# Side-chain swaps in a minibinder against a glyoxalase-like protein

The target was the Glyoxalase/Bleomycin resistance-like N-terminal domain-containing protein.

Target sequence: MPRVSHFDIPVDDPARAQKFYEEVFDWKFDKWDGPMDYWLVKTGDDEPGINGGLSKRIPGQMGITNTINVPSVDEFTKKVIEKGGQLIVPKIAISKIGWFAQCMDTEGNAFGIIEMNEKAE

Starting binder sequence: GAAELRQLYLEIMTGAFNLLVAGYLDRKRERRERGRPWSDDEDRAARAEILRAVKRAFERLAEEFLPQIEEAEREERRRQ

Predicted complex (target, then binder):
Amino acid sequence: MPRVSHFDIPVDDPARAQKFYEEVFDWKFDKWDGPMDYWLVKTGDDEPGINGGLSKRIPGQMGITNTINVPSVDEFTKKVIEKGGQLIVPKIAISKIGWFAQCMDTEGNAFGIIEMNEKAE
Amino acid sequence: GAAELRQLYLEIMTGAFNLLVAGYLDRKRERRERGRPWSDDEDRAARAEILRAVKRAFERLAEEFLPQIEEAEREERRRQ
Repeated sequence: MPRVSHFDIPVDDPARAQKFYEEVFDWKFDKWDGPMDYWLVKTGDDEPGINGGLSKRIPGQMGITNTINVPSVDEFTKKVIEKGGQLIVPKIAISKIGWFAQCMDTEGNAFGIIEMNEKAE
Repeated sequence: GAAELRQLYLEIMTGAFNLLVAGYLDRKRERRERGRPWSDDEDRAARAEILRAVKRAFERLAEEFLPQIEEAEREERRRQ
């Protein structure tokens, strides 16, 4: 069953947003030591739920972006197109993890799909 | 351990991917708002550039994470 497995929160002020989520929900944040300003969002340890990310807003980026786990990126890309969506970035491998694609729904919202497979290359 | 490193790698890859695509969508919107929407050829070129940027980002992240994941997996196998 395809379900959301990751979310990305765009924010104008990363420190302010992180404090808010920490104080309200006790979420934890780890800054990725990489070329982009990106924080990993941990919403729990052992409880059911999903984790996500937080990043400085790109102008015009208004909402949270979901990533959906799917059993097949090839199959679901075709279904997205058939049902009136669009493929923005076609299937790409994440070595040893799986395949990603980026889509747009009928409402203009971008979302990701991922197929988990350790044999991806 | 290895499982935690794989999860971290996945989360960062997902975030980087989404952020790069957001940049493309912002540029497309900006062109439209100025009355100069991309032609089909311009849009195709912009999407090709995003695909290359995503591939470069994924290659760099794999260089950072895969050796650590492989080492953690070897260590776990030694301990059974």

Every structure and binding effect described here was computed, and none was measured.

1. The first design made the swap M13->A in helix 1 of the binder, where methionine lay against target I94. Predicted binding was improved, and this design became the parent sequence, the best so far and the base for further swaps. Alanine still touched I94, and binder F58 gained contact with target A93. The smaller side chain probably let the binder settle closer to this strand.

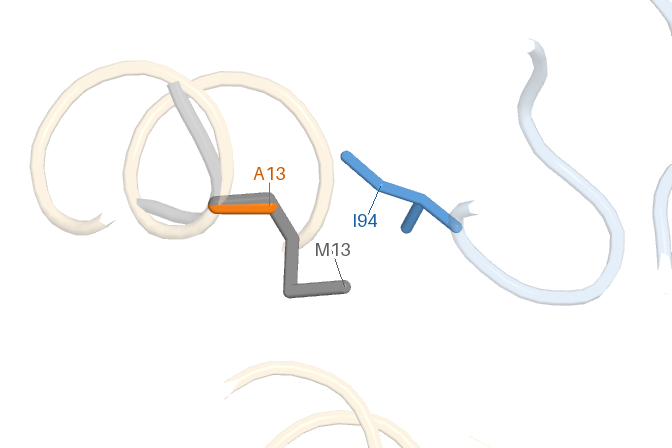
The M13->A swap beside target I94, with the old side chain in gray, the new one in orange and the target residue in blue. These views use one predicted model apiece and draw its polar contacts as dashes; a bond that most other predictions lack is treated as absent in the text.

2. In helix 2, L51->Y replaced a leucine that only grazed target V89, P90 and I92. The design outperformed the parent sequence in silico, and the swap was carried forward. Tyrosine rested against P90 and I92, suggesting that its broad ring covered a nonpolar surface that leucine could hardly reach.

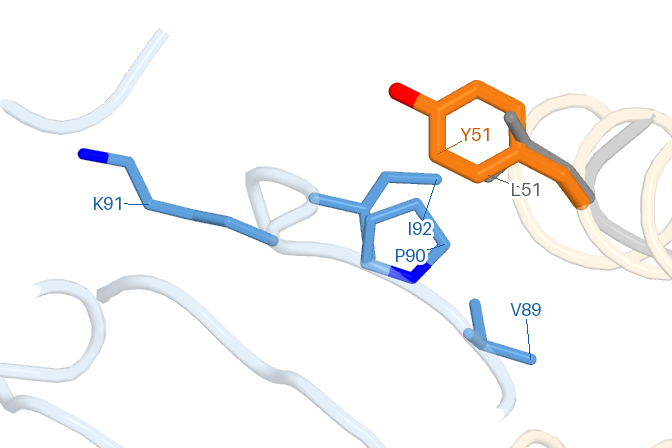
The L51->Y swap with target V89, P90, K91 and I92.

3. The swap Y24->I removed a helix 1 ring that leaned on target I88. Predicted binding was weaker, so tyrosine stayed. Isoleucine made no lasting contact with the target, and binder L25 lost target M104, although binder V21 and I50 picked up target V89. The shorter, branched side chain apparently could not span the gap to I88.

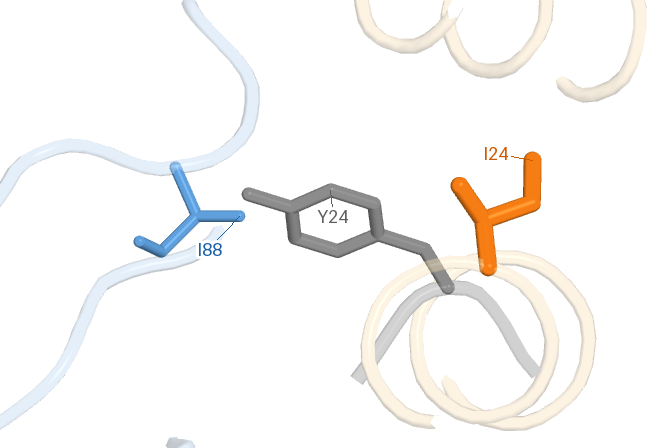
The Y24->I swap next to target I88.

4. Binder R47, in helix 2, also lay against target I88, and the next design carried R47->Y. The modelled interface deteriorated, and the swap was dropped. Tyrosine met target V89 and P90 instead. Binder V21 gained V89, but binder Y51 lost P90 and binder E11 lost target H6. The new ring may have competed with Y51 for the same proline.

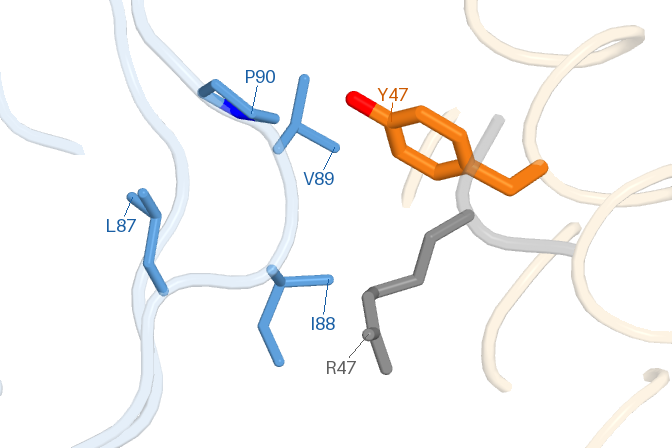
The R47->Y swap with target L87, I88, V89 and P90.

5. With D26->Y, an aromatic ring replaced a helix 1 aspartate that touched target loop residues I58 and P59. This design underperformed the parent sequence in silico and was set aside. Tyrosine kept both neighbors, and binder R29 gained a hydrogen bond to the backbone of target G60, so the contacts did not explain the decline.

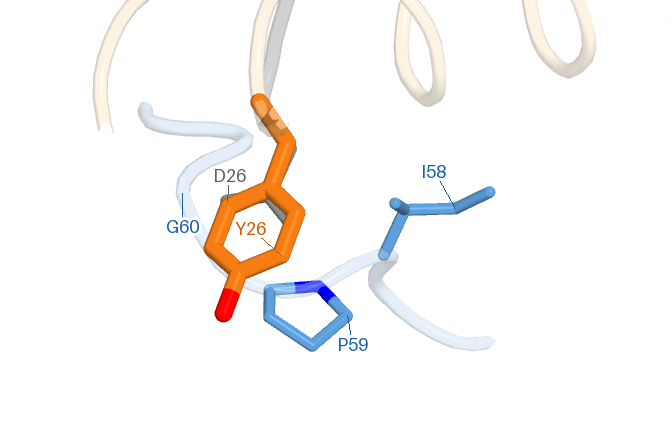
The D26->Y swap beside target I58, P59 and G60.

6. The swap A22->M lengthened a helix 1 side chain that sat against target Q61. Predicted binding was essentially unchanged, and alanine was retained. Methionine touched the same glutamine and found no new partner, so its flexible chain seemed to be accommodated without adding useful packing.

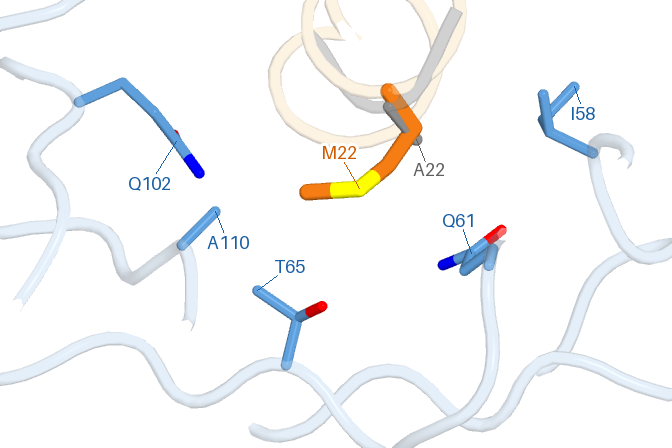
The A22->M swap among target I58, Q61, T65, Q102 and A110.

7. Two helix 1 alanines changed in A13->L + A16->G; the first had contacted target I94, and the second had just brushed target M36. Predicted binding was far weaker, and neither swap was kept. Both new residues held those contacts, but binder Y9 lost target I94 and its hydrogen bond to the backbone of target S95, and binder Y51 lost target P90. A salt bridge appeared between binder E70 and target K96. Leucine may have restored crowding at position 13, and glycine may have loosened the helix, but their effects could not be separated.

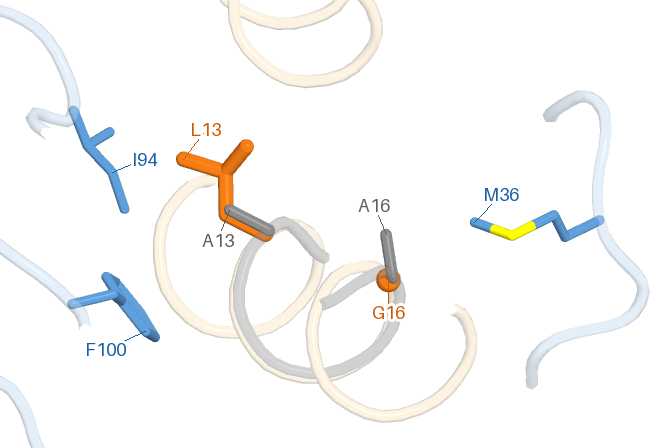
The A13->L + A16->G swaps with target M36, I94 and F100.

8. The swap D26->F returned to the aspartate beside target I58 and P59. Predicted binding was reduced, and the parent sequence stood. Phenylalanine touched P59 but not I58, while binder A16 gained target M36 and binder E64 hydrogen-bonded to target W32. Together with design 5, this suggested that an aromatic ring suited this loop less well than a small, charged side chain.

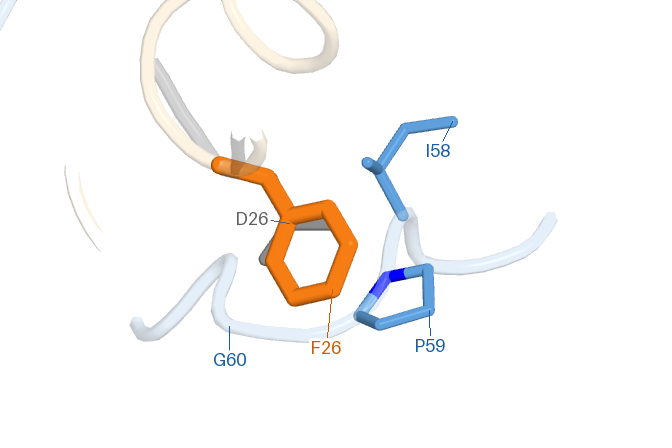
The D26->F swap near target I58, P59 and G60.

9. The pair T14->I + F17->A altered the middle of helix 1. Threonine had contacted target H6, T67 and F100, and phenylalanine had covered target V89, F100, A101 and Q102. The design outperformed the parent sequence in silico by a wide margin and replaced it. Isoleucine kept threonine's partners, alanine touched only F100, and binder L10 gained target I114. A more hydrophobic residue at 14 and less bulk at 17 may together have seated the helix better on the target's strands, although neither swap was tested alone.

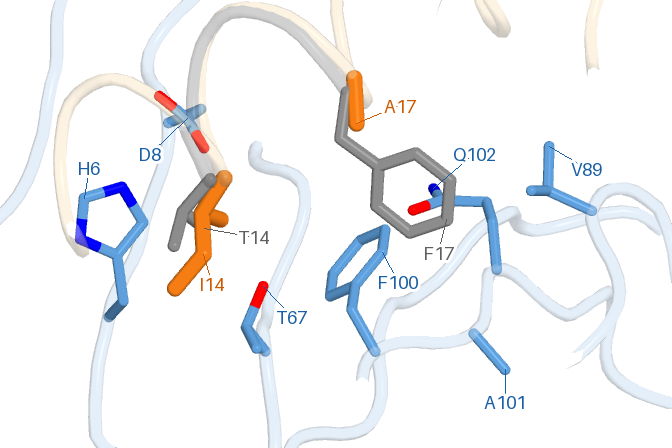
The T14->I + F17->A swaps with target H6, D8, T67, V89, F100, A101 and Q102.

10. In the new parent sequence, binder R47 only skimmed target L87 and I88, and R47->K preserved its positive charge. The design performed about the same in silico and was not adopted. Lysine formed a hydrogen bond to the backbone of L87, which perhaps offered little advantage over hydrogen bonding to water.

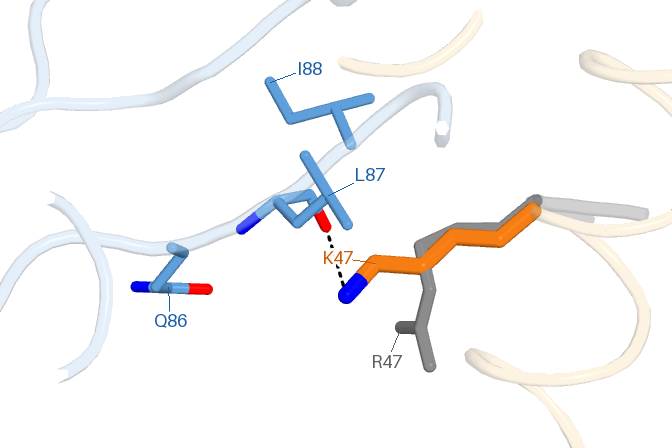
The R47->K swap alongside target Q86, L87 and I88.

11. The swap R47->L removed the charge from the same lightly engaged position near target L87 and I88. Predicted binding was effectively unchanged, so arginine remained. Leucine settled against I88. The position appeared to tolerate charged and aliphatic side chains alike, although tyrosine had been unfavorable in an earlier parent sequence.

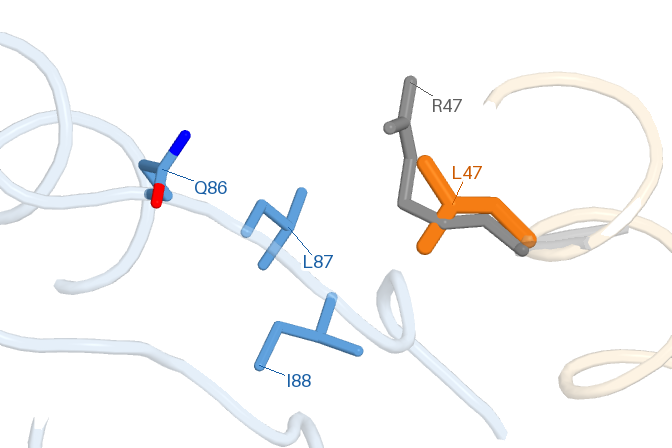
The R47->L swap with target Q86, L87 and I88.

12. In helix 1, G23->L added a side chain where glycine made only glancing contact with target I58. The modelled interface neither improved nor deteriorated appreciably, and glycine stayed. Leucine did pack against I58, but a small patch on a loop may have buried too little surface to matter.

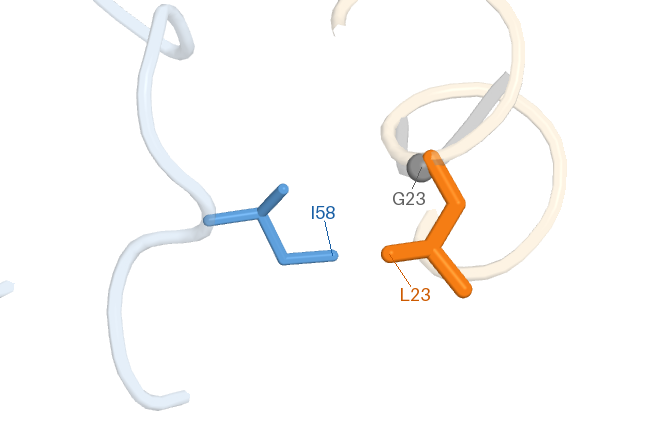
The G23->L swap next to target I58.

13. The swap A17->V modestly enlarged the alanine resting on target F100. Predicted binding held about level, leaving the parent sequence in place. Valine reached target Q102 as well as F100, while binder L19 lost target S55 and binder F58 lost target F100. The local gain may have been offset by those losses.

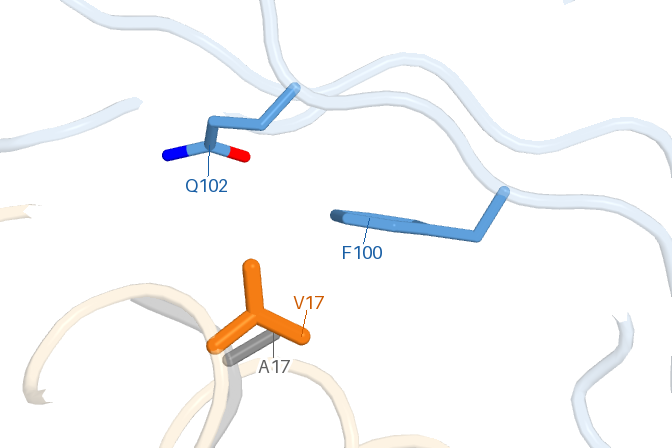
The A17->V swap beside target F100 and Q102.

14. Both helices changed in I14->Q + A62->L. Isoleucine had lain against target H6, T67 and F100, while alanine scarcely reached target S95. The design roughly matched the parent sequence in silico and was not carried forward. Glutamine kept isoleucine's partners and added a hydrogen bond to H6, and leucine rested on S95. Binder N18 traded hydrogen bonds with target D8 and Q102 for one with target T65. Binder I12 gained target Y38 and binder E64 bonded to target W32, but binder L66 lost target K96. These changes may have balanced, and position 14 apparently could accept a polar residue in this combination.

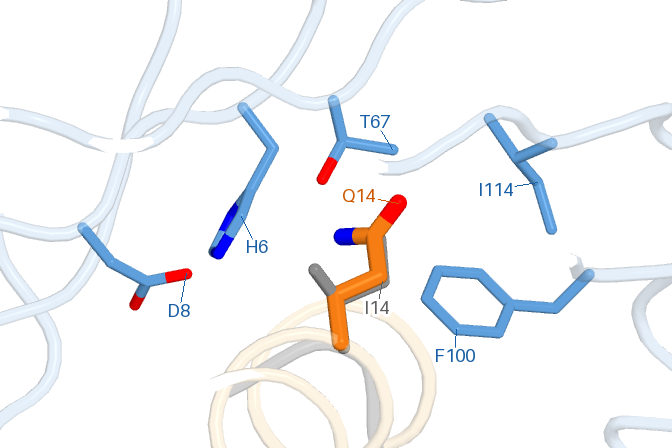
The I14->Q swap among target H6, D8, T67, F100 and I114.

15. In helix 1, L19->H + D26->I replaced a leucine touching target M36 and S55 and the aspartate touching target I58 and P59. Predicted binding stayed about the same, and neither swap was retained. Histidine contacted M36 and I58, isoleucine contacted target I58, G60 and Q61, and binder R29 hydrogen-bonded to the G60 backbone. Position 26 therefore might not require a charge, though one swap could have masked the other.

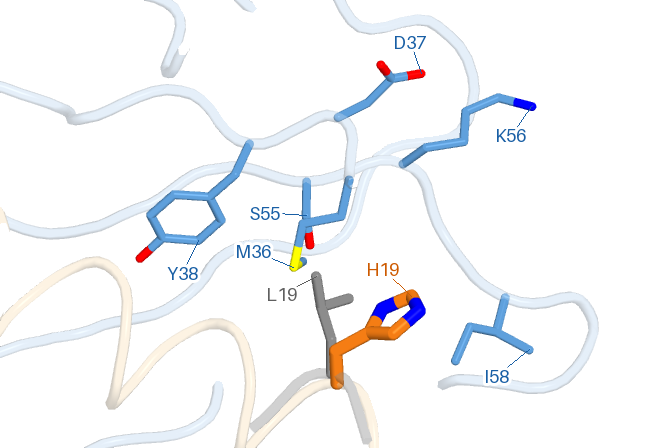
The L19->H swap with target M36, D37, Y38, S55, K56 and I58.

16. The pair A22->V + L66->Y changed a helix 1 alanine lying against target I58 and Q61 and a helix 2 leucine lying against target K96. The design underperformed in silico, and the parent sequence was kept. Both new residues preserved those contacts, and tyrosine added a hydrogen bond to the backbone of target S95. Binder E64 bonded to target W32, while binder L19 lost target M36. Because methionine had been tolerated at 22, size alone was an unlikely cause there. Valine's branching near the backbone, which suits helices poorly, or the ring at 66 could have been responsible.

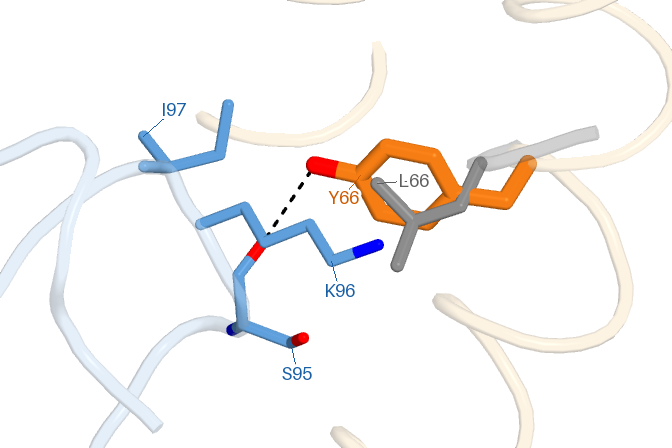
The L66->Y swap near target S95, K96 and I97.

The best overall was design 9, which carried M13->A + T14->I + F17->A + L51->Y relative to the start. Its predicted binding was far stronger than that of the starting binder, and its interface was modelled with confidence.

Final binder sequence: GAAELRQLYLEIAIGAANLLVAGYLDRKRERRERGRPWSDDEDRAARAEIYRAVKRAFERLAEEFLPQIEEAEREERRRQ

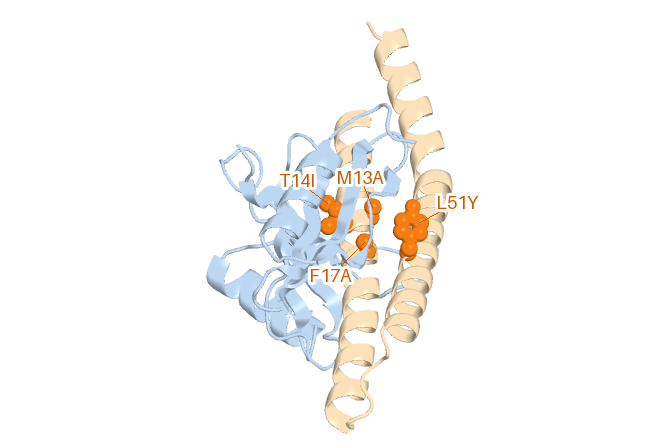
The whole final complex, with the target in pale blue, the binder in pale orange and side chains that differ from the start as orange spheres.

The predictions favored a binder that laid a closely fitting, largely nonpolar helix across the target's strands. On helix 1, this meant alanine at 13 against target I94, and isoleucine at 14 paired with alanine or valine at 17 over target F100. Tyrosine at 24 supplied the reach to target I88. On helix 2, tyrosine was preferred to leucine at 51, against target P90 and I92.

Several positions that were never varied also carried the modelled interface. Binder L8, Y9, L10, I12 and F58 provided nonpolar packing, binder R6 and Y9 hydrogen-bonded to the backbone of target K96 and S95, and binder N18 bonded to target D8 and Q102.

The predictions disfavored aromatic rings at binder positions 26 and 47, isoleucine at 24, valine at 22 combined with tyrosine at 66, and especially leucine at 13 combined with glycine at 16. Extra contacts with the target's loops often brought no predicted gain. The favored pattern was small side chains where the helix approached the target closely, and rings where there was a gap to a nonpolar surface.